# A minibinder against a phospholipase A2-like protein

The starting design is a helical minibinder of 92 residues that lays its first two helices against a phospholipase A2-like protein from Actinomycetes, or possibly one domain of it.

Target sequence: MVASLALLVGAGVGQAAINAPAVTDDYLFSKSLAQFASIRTQRPYSTQLDWSSDGCSWSPDNPFGFKFLPACHRHDFGYRNYKRQGRFNETTRLRIDNNFKSDMYHQCAGNWSCNRTADAYYQAVRQFGAS

Starting design: DKKREKLEKKIMLQVIIFVRLSRFLLPYIRDNGGGDDDDDPSPEEVRDFLRAIAEYARRLLREIREAGDEELLERASRAFDRIADELEEVLQ

A model of the two together, with the target as the first chain:
């Protein structure tokens, strides 16, 4: 007697319902940028969270070799999910933008030119990001 | 074409960002490095970074020219011209 093959069930299992605002805030503000980037490769809860991104929308993704693309991914994640959740306003935008600046500084690891480029990116999102 | 308009906005924001970055850097050269903070760059380090920004600007303009978008090329060139004299002064 051989119980040789469990047939794969063709019916899909639905995605577990989550508290989307709480998970969004965890991924934005509690995870390190490296942890976020790892999580993003798997795009968990993709029917409940918006993982889409234009990269660094208004500049090269990694200007002068500075590795800002993951920070831009997290910034887009914050904007898009806060908009989707009806939580996007100037107060919450400021919080997301400040987190973006912090993420870029982390990527810079103290490099002065990198920090100044991050400042310019931050000014851009503050001035033009509400659109 | 809405896709072209979106791309144009992205490119002009890049131009604006790097123009503003250039303006932020000029006082570090003109003030002789001002502070006594060991983390402050030397004027020559700032000049090297400005040269990198200028090289990026030339590459961006070349890409716009190769794409054949004459209106965008003129707008981007004009934005860089607003800082060009100041950059030439400090990079020579």
């Amino acid at each position: 007697m051989v119980a040789s093959l469990a047939l794969l069930v063709g019916a899909g299992v639905g995605q577990a319902a989550i508290n989307a605002p709480a998970v969004t805030d965890d991924y934005l503000f509690s995870k390190s940028l490296a942890q976020f980037a790892s999580i993003r490769t798997q795009r968990p809860y993709s029917t409940q969270l918006d993982w889409s991104s234009d990269g660094c929308s208004w500049s090269p993704d990694n200007p002068f070799g500075f590795k800002f693309l993951p920070a831009c991914h997290r910034h887009d994640f914050g904007y898009r999910n806060y908009k989707r959740q009806g939580r996007f306003n100037e107060t919450t935008r400021l919080r997301i933008d400040n987190n973006f600046k912090s993420d870029m500084y982390h990527q810079c690891a103290g490099n002065w030119s990198c920090n100044r480029t991050a400042d310019a990116y931050y000014q851009a999102v503050r001035q033009f990001g509400a659109s | 074409d809405k896709k072209r308009e979106k791309l144009e906005k992205k490119i002009m924001l890049q131009v604006i960002i790097f123009v503003r970055l250039s303006r932020f850097l000029l006082p570090y050269i003109r003030d002789n490095g001002g502070g006594d903070d060991d983390d402050d760059p030397s004027p020559e380090e700032v000049r090297d970074f400005l040269r990198a920004i200028a090289e990026y600007a030339r590459r961006l303009l070349r890409e716009i020219r190769e794409a054949g978008d004459e209106e965008l090329l003129e707008r981007a060139s004009r934005a860089f011209d607003r800082i060009a004299d100041e950059l030439e002064e400090v990079l020579q």

All structures and binding outcomes here come from computation, not measurement.

Along binder helix 1, Leu13 meets target Phe128, Ile17 sits among target Trp58, Tyr121 and Ala124, and Leu21 and Phe24 lean on target Arg116. Binder Leu25, Tyr28, Pro41 and Val46 gather around target Trp112, while Phe49, Ala52 and Ile53 of binder helix 2 cover target Phe64. Each trial alters the best design so far, called the template.

## The interface rim and helix 1

What happens to predicted binding if we go with A54R? It stays roughly unchanged. Neither alanine nor the long, positive arginine holds a contact with the target from this helix 2 position. Binder Leu21 loses touch with target Thr117 at no evident cost, and the template keeps Ala54.

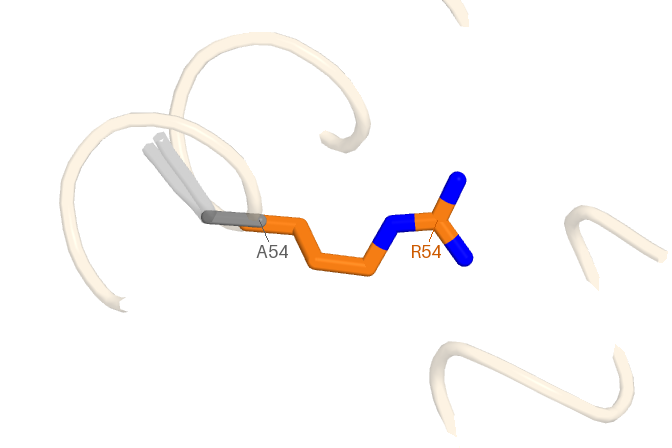
A54R, with the old side chain gray and the new one orange; target residues, blue in close-ups, are too distant to appear here. These views use one predicted model apiece and draw its polar contacts as dashes; a bond that most other predictions lack is treated as absent in the text.

What is the call on I16T: keep, cut, or indifferent? Cut; predicted binding worsens. On helix 1, Ile16 has no stable target contact, whereas the smaller, more polar threonine rests against target Ala124 and Phe128. These added contacts do not explain the decline.

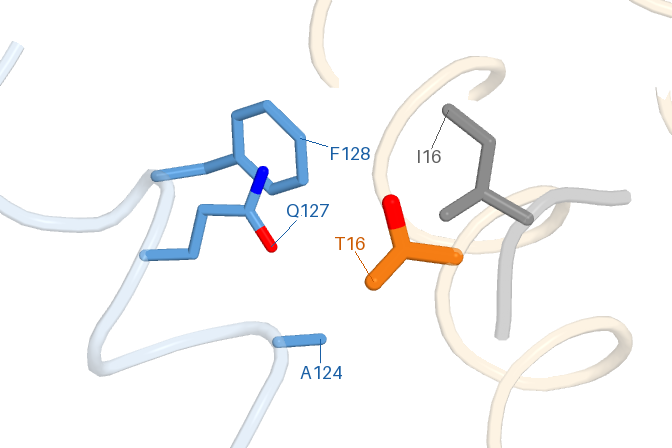
I16T beside target Ala124, Gln127 and Phe128.

Are L13Y, Q14I and L21D together likely to hurt the interaction? Yes, the prediction is much worse. The original helix 1 residues touch target Phe128, Trp58, Arg116 and Thr117, and the variant cannot be placed reliably. Burying a charged aspartate where leucine sat may be costly, even near an arginine, but no change is isolated.

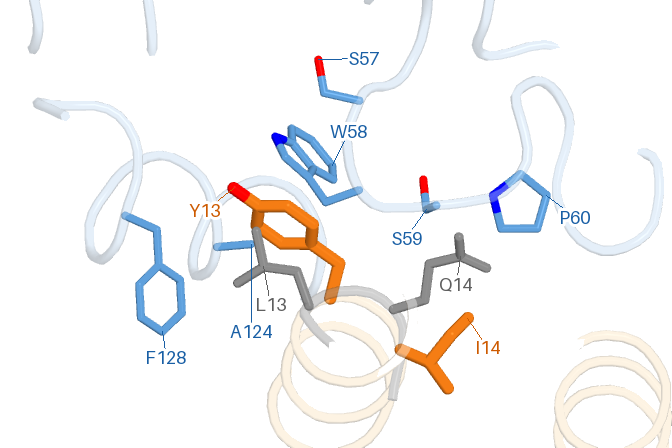
L13Y and Q14I laid onto the template's pose, near target Trp58, Ala124 and Phe128.

Does F24A improve binding, or is it a liability? It improves predicted binding. Phe24 on helix 1 lies against target Arg116, while alanine makes no lasting contact. Perhaps the bulky ring fits awkwardly there, and removing it lets the helix settle. F24A enters the template.

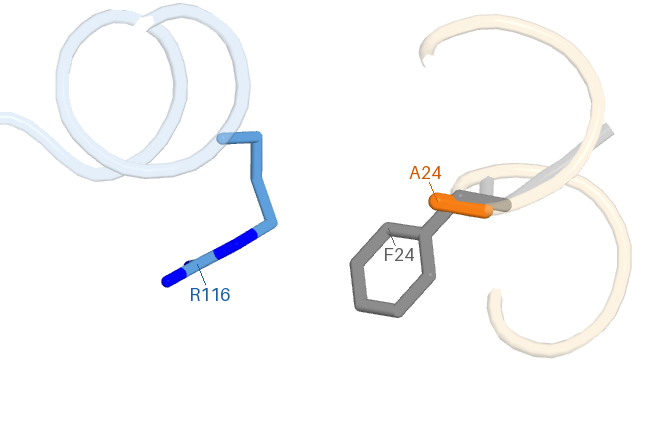
F24A next to target Arg116.

## The central face and the scaffold around it

What happens if we combine I17E, V46L and F49M? Predicted binding gets far weaker. In the template, Ile17 nestles among target Trp58, Ala120, Tyr121 and Ala124, while helix 2 sets Val46 against target Trp112 and Phe49 against target Phe64 and Ser113. No dependable complex emerges for the variant. Glutamate's charge in a nonpolar pocket is a plausible cause, though the other changes may contribute.

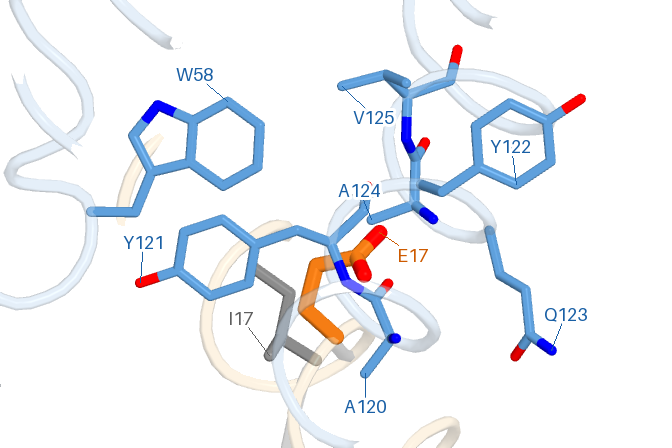
I17E laid onto the template's pose, among target Trp58, Ala120, Tyr121 and Ala124.

Should we keep E70P, cut it, or be indifferent? Cut it; modelled binding worsens. This helix 3 position has no regular target contact before or after. Proline disrupts helices, so it may distort the scaffold behind the interface. Consistent with that, binder Phe18 leaves target Phe64 and binder Leu21 and Leu25 leave target Arg116, although binder Arg20 and Phe49 pick up target Gln123 and Trp112, respectively.

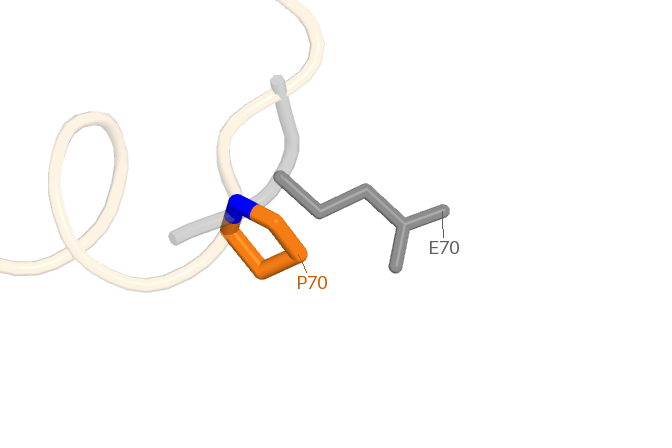
E70P, with no target residue near enough to draw.

Is D40Q likely to hurt the interaction? No, it is predicted to stay about the same. Swapping this loop aspartate for neutral glutamine adds only a glancing touch on target Trp112. The charge seems to matter little, and Asp40 stays.

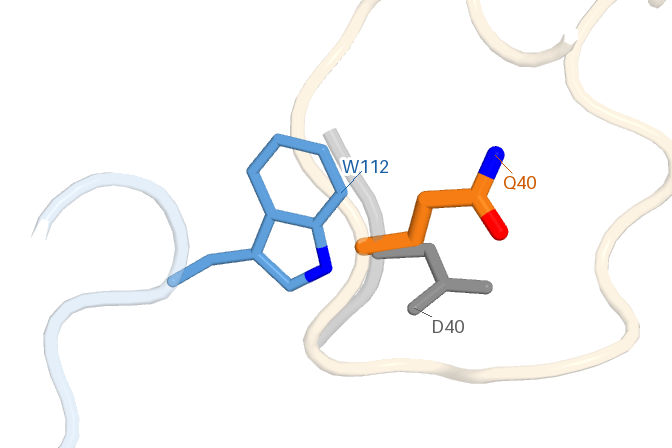
D40Q near target Trp112.

Do D40K, F49L and Y56W improve binding, or are they a liability? They are a large predicted liability. The template's loop residue Asp40 has no firm partner, but its Phe49 meets target Phe64 and Ser113, and its Tyr56 meets target Pro63. The variant finds no convincing position. Shrinking one aromatic side chain while enlarging another may spoil the fit of helix 2, though the loop's charge reversal cannot be excluded.

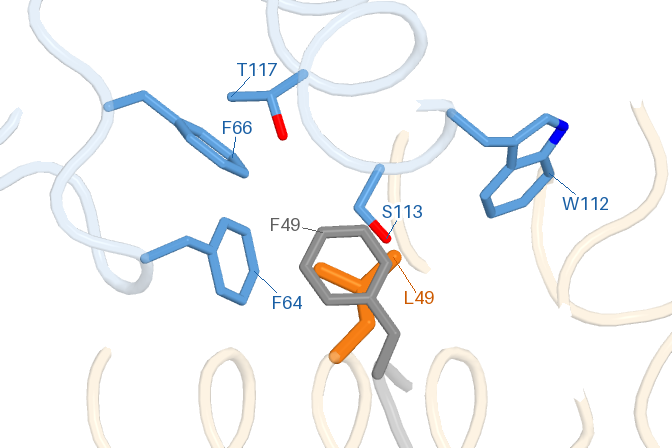
F49L with target Phe64, Phe66, Trp112 and Ser113.

## The surface from target Trp58 to Trp112

What happens to binding with Q14T? It is predicted to weaken. Gln14 on helix 1 lies along target Trp58, which the shorter, branched threonine only grazes. Binder Ile17 also loses that ring, while binder Leu7, Lys10 and Leu60 gain it. This rearrangement apparently holds the tryptophan less well, so Gln14 stays.

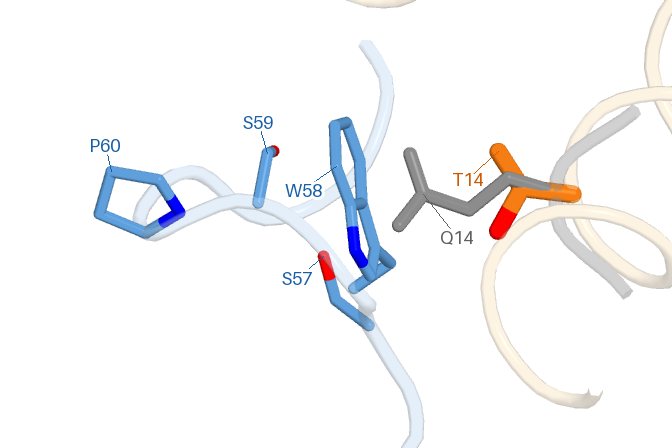
Q14T beside target Ser57, Trp58, Ser59 and Pro60.

What is the call on F18L, L21R and F49A: keep, cut, or indifferent? Cut; computed binding falls sharply. Binder Phe18 and Phe49 both contact target Phe64, and binder Leu21 contacts target Arg116 and Thr117. The variant's placement is too uncertain to read. Stripping away two rings and bringing a positive charge toward target Arg116 could each do harm.

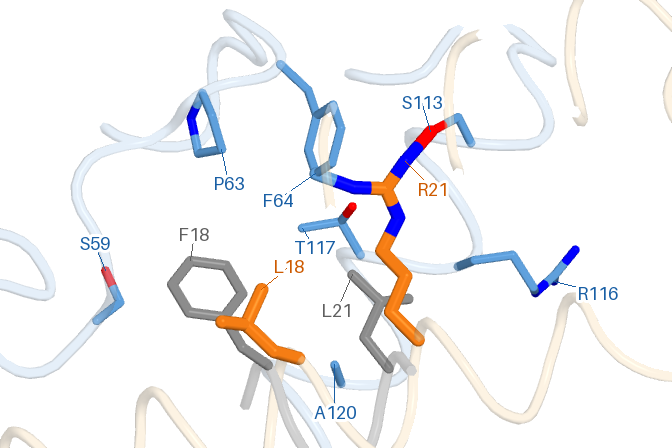
L21R and F18L near target Pro63, Phe64, Arg116 and Thr117.

Would L13M, I16T and L25I be likely to hurt the interaction? No, they are predicted to help greatly. All lie on helix 1. Where Leu13 touches only target Phe128, the longer, flexible methionine also reaches target Trp58, Ala124 and Val125, suggesting that it fills this nonpolar patch better. Binder position 16 trades target Phe128 for Ala124, and position 25 keeps target Trp112 but releases Arg116.

Nearby, binder Lys9 gains a hydrogen bond to the backbone of target Phe128, and binder Lys10 meets target Trp58. Some contacts go, including the hydrogen bond from binder Arg20 to target Gln127. All three changes enter the template, and none can take sole credit. I16T fares poorly alone in the starting design, so either its effect depends on context or its companions outweigh it.

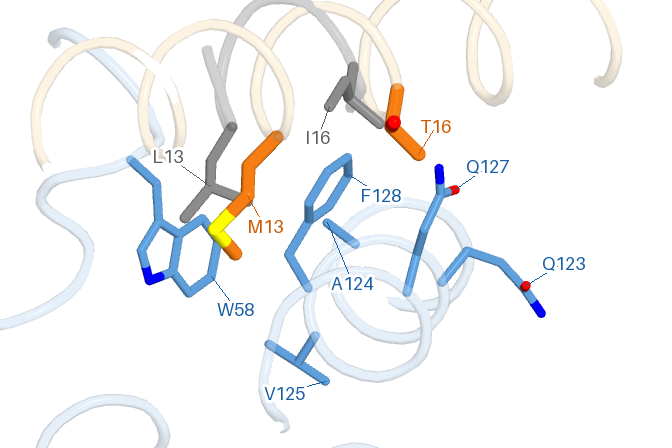
L13M and I16T with target Trp58, Ala124, Val125 and Phe128.

Are M13L, L21K and E55Q an improvement or a liability? They are a serious predicted liability. Back as leucine, binder position 13 loses target Val125. Binder Lys21 retains target Ala120 but gives up Phe64 and Thr117, and on helix 2, Gln55 and Tyr56 come away from target Pro63. Thinner nonpolar coverage is a reasonable explanation, with the blame undivided.

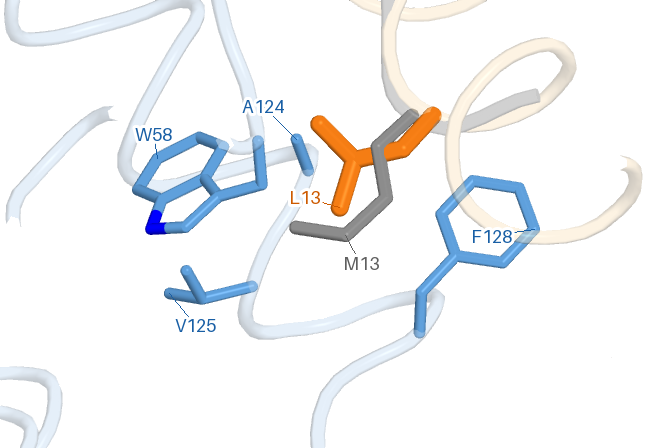
M13L among target Trp58, Ala124, Val125 and Phe128.

## Across both binding helices

What happens if we go with K9E, F49M and E63T? Expected binding gets much weaker. Binder Glu9 still lies on target Phe128, but hydrogen-bonds to target Ser131 in place of the Phe128 backbone. Binder Met49 keeps target Trp112, Ser113 and Arg116 while losing Phe64, and binder Thr63 drops a faint contact with target Pro60. The lost pairing of phenylalanine rings may matter, as may the charge reversal. New hydrogen bonds from binder Lys10 and Glu45 evidently do not compensate.

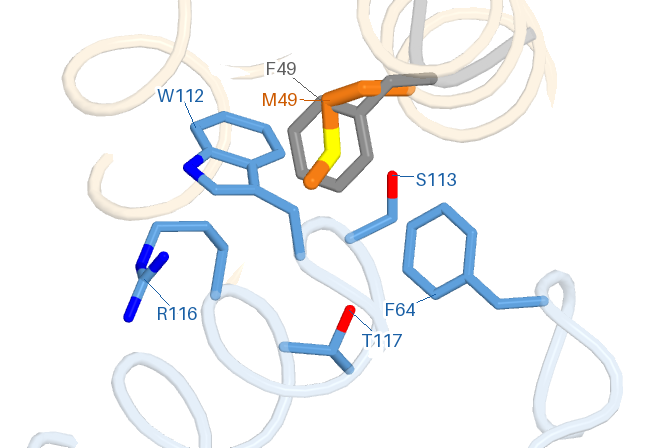
F49M with target Phe64, Trp112, Ser113 and Arg116.

Keep, cut, or indifferent on Q14A, I17H and L21V? Cut; predicted binding is far worse. The template's Gln14 hydrogen-bonds to the backbone of target Trp58, which an alanine side chain cannot do. Histidine brings a polar ring into the pocket that binder Ile17 fills, and valine has less reach than leucine toward target Phe64, Thr117 and Ala120. Without a trustworthy model of the variant, these remain possible reasons.

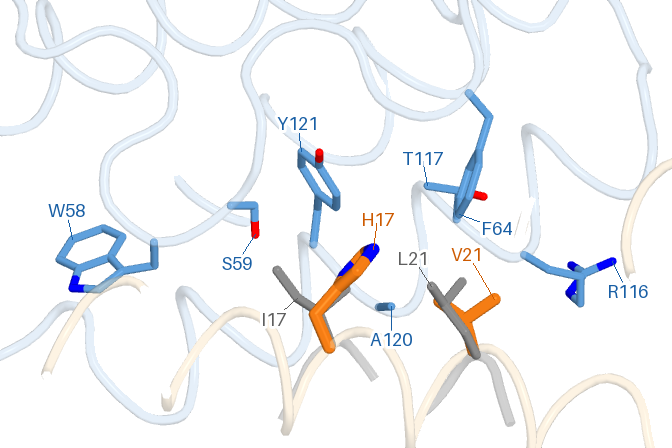
I17H and L21V near target Trp58, Phe64, Thr117 and Tyr121.

Is E45V likely to harm the interaction? No, it is expected to stay much the same. Glu45 on helix 2 skims target Asn111, Trp112 and Ser113, and valine skims the latter two, while binder Ala52 gains target Pro63. A nonpolar side chain seems to offer little on this fringe, and the template keeps Glu45.

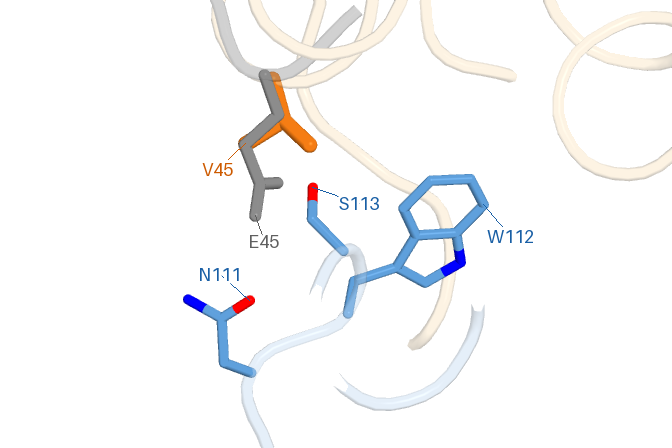
E45V beside target Asn111, Trp112 and Ser113.

Do M12Q, I17Y and D39E improve binding, or are they a liability? They are a major liability in the prediction. In the template, Met12 rests on target Phe128, Ile17 fills the pocket by target Trp58 and Tyr121, and loop residue Asp39 brushes target Trp112. The variant yields no reliable arrangement. Tyrosine may be too bulky for that pocket, although it is not tested alone.

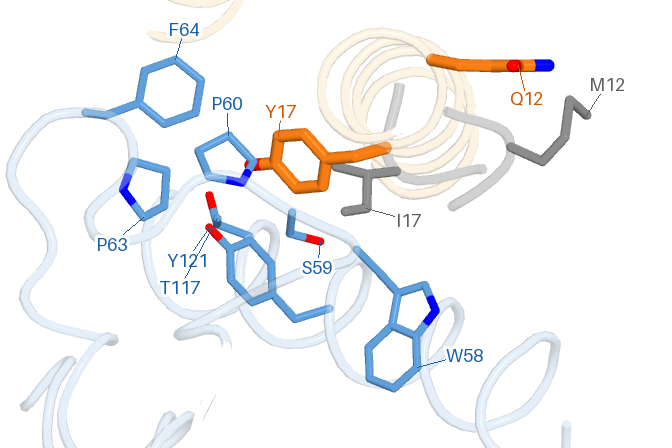
I17Y and M12Q with target Trp58, Phe64, Thr117 and Tyr121.

What happens to binding with F49M, A52Q and Y56D? It is predicted to get weaker. On helix 2, Met49 loses target Phe64 and Arg116, position 52 shifts from target Phe64 to Pro63, and position 56 from target Pro63 to Pro60. Binder Leu21 also leaves target Phe64. Uncovering that ring probably costs more than binder Gln14 and Ile17 gain around target Ser59, and the template stands.

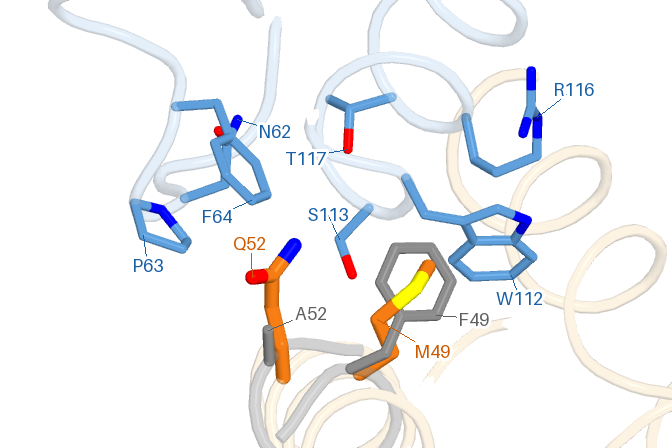
F49M and A52Q near target Pro63, Phe64, Trp112 and Ser113.

## The whole interface

The best design carries L13M, I16T, F24A and L25I. It is predicted to bind far better than the starting design, with a confidently modelled interface.

Final design: DKKREKLEKKIMMQVTIFVRLSRAILPYIRDNGGGDDDDDPSPEEVRDFLRAIAEYARRLLREIREAGDEELLERASRAFDRIADELEEVLQ

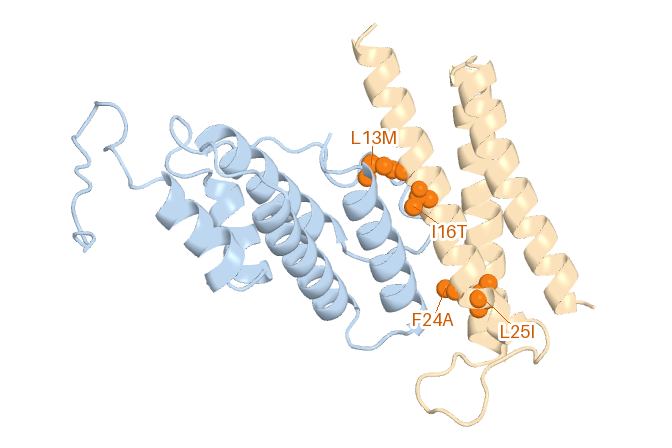
The final complex, with the target pale blue, the binder pale orange and side chains that differ from the start as orange spheres.

The predictions favor a binder that covers target Trp58, Phe64, Trp112 and Phe128 with well-fitted, mostly nonpolar side chains. On helix 1, that means flexible Met13, aliphatic Ile17 and Leu21, and a Gln14 long enough to lie along target Trp58. Small Ala24 is preferred to phenylalanine. Binder Lys9 bonds to the backbone of target Phe128, and binder Ile25, Tyr28 and Pro41 surround target Trp112. The support for Met13, Thr16 and Ile25 applies to them as a set. On helix 2, the predictions favor aromatic Phe49 and small Ala52 against target Phe64, with Tyr56 on target Pro63.

They disfavor charge or rings at binder position 17, charged or shorter side chains at 21, and loss of the ring at 49, though all of this comes from combined changes. Single changes argue against threonine at 14 and proline at 70, while those tried at the peripheral positions 40, 45 and 54 leave predicted binding about where it is.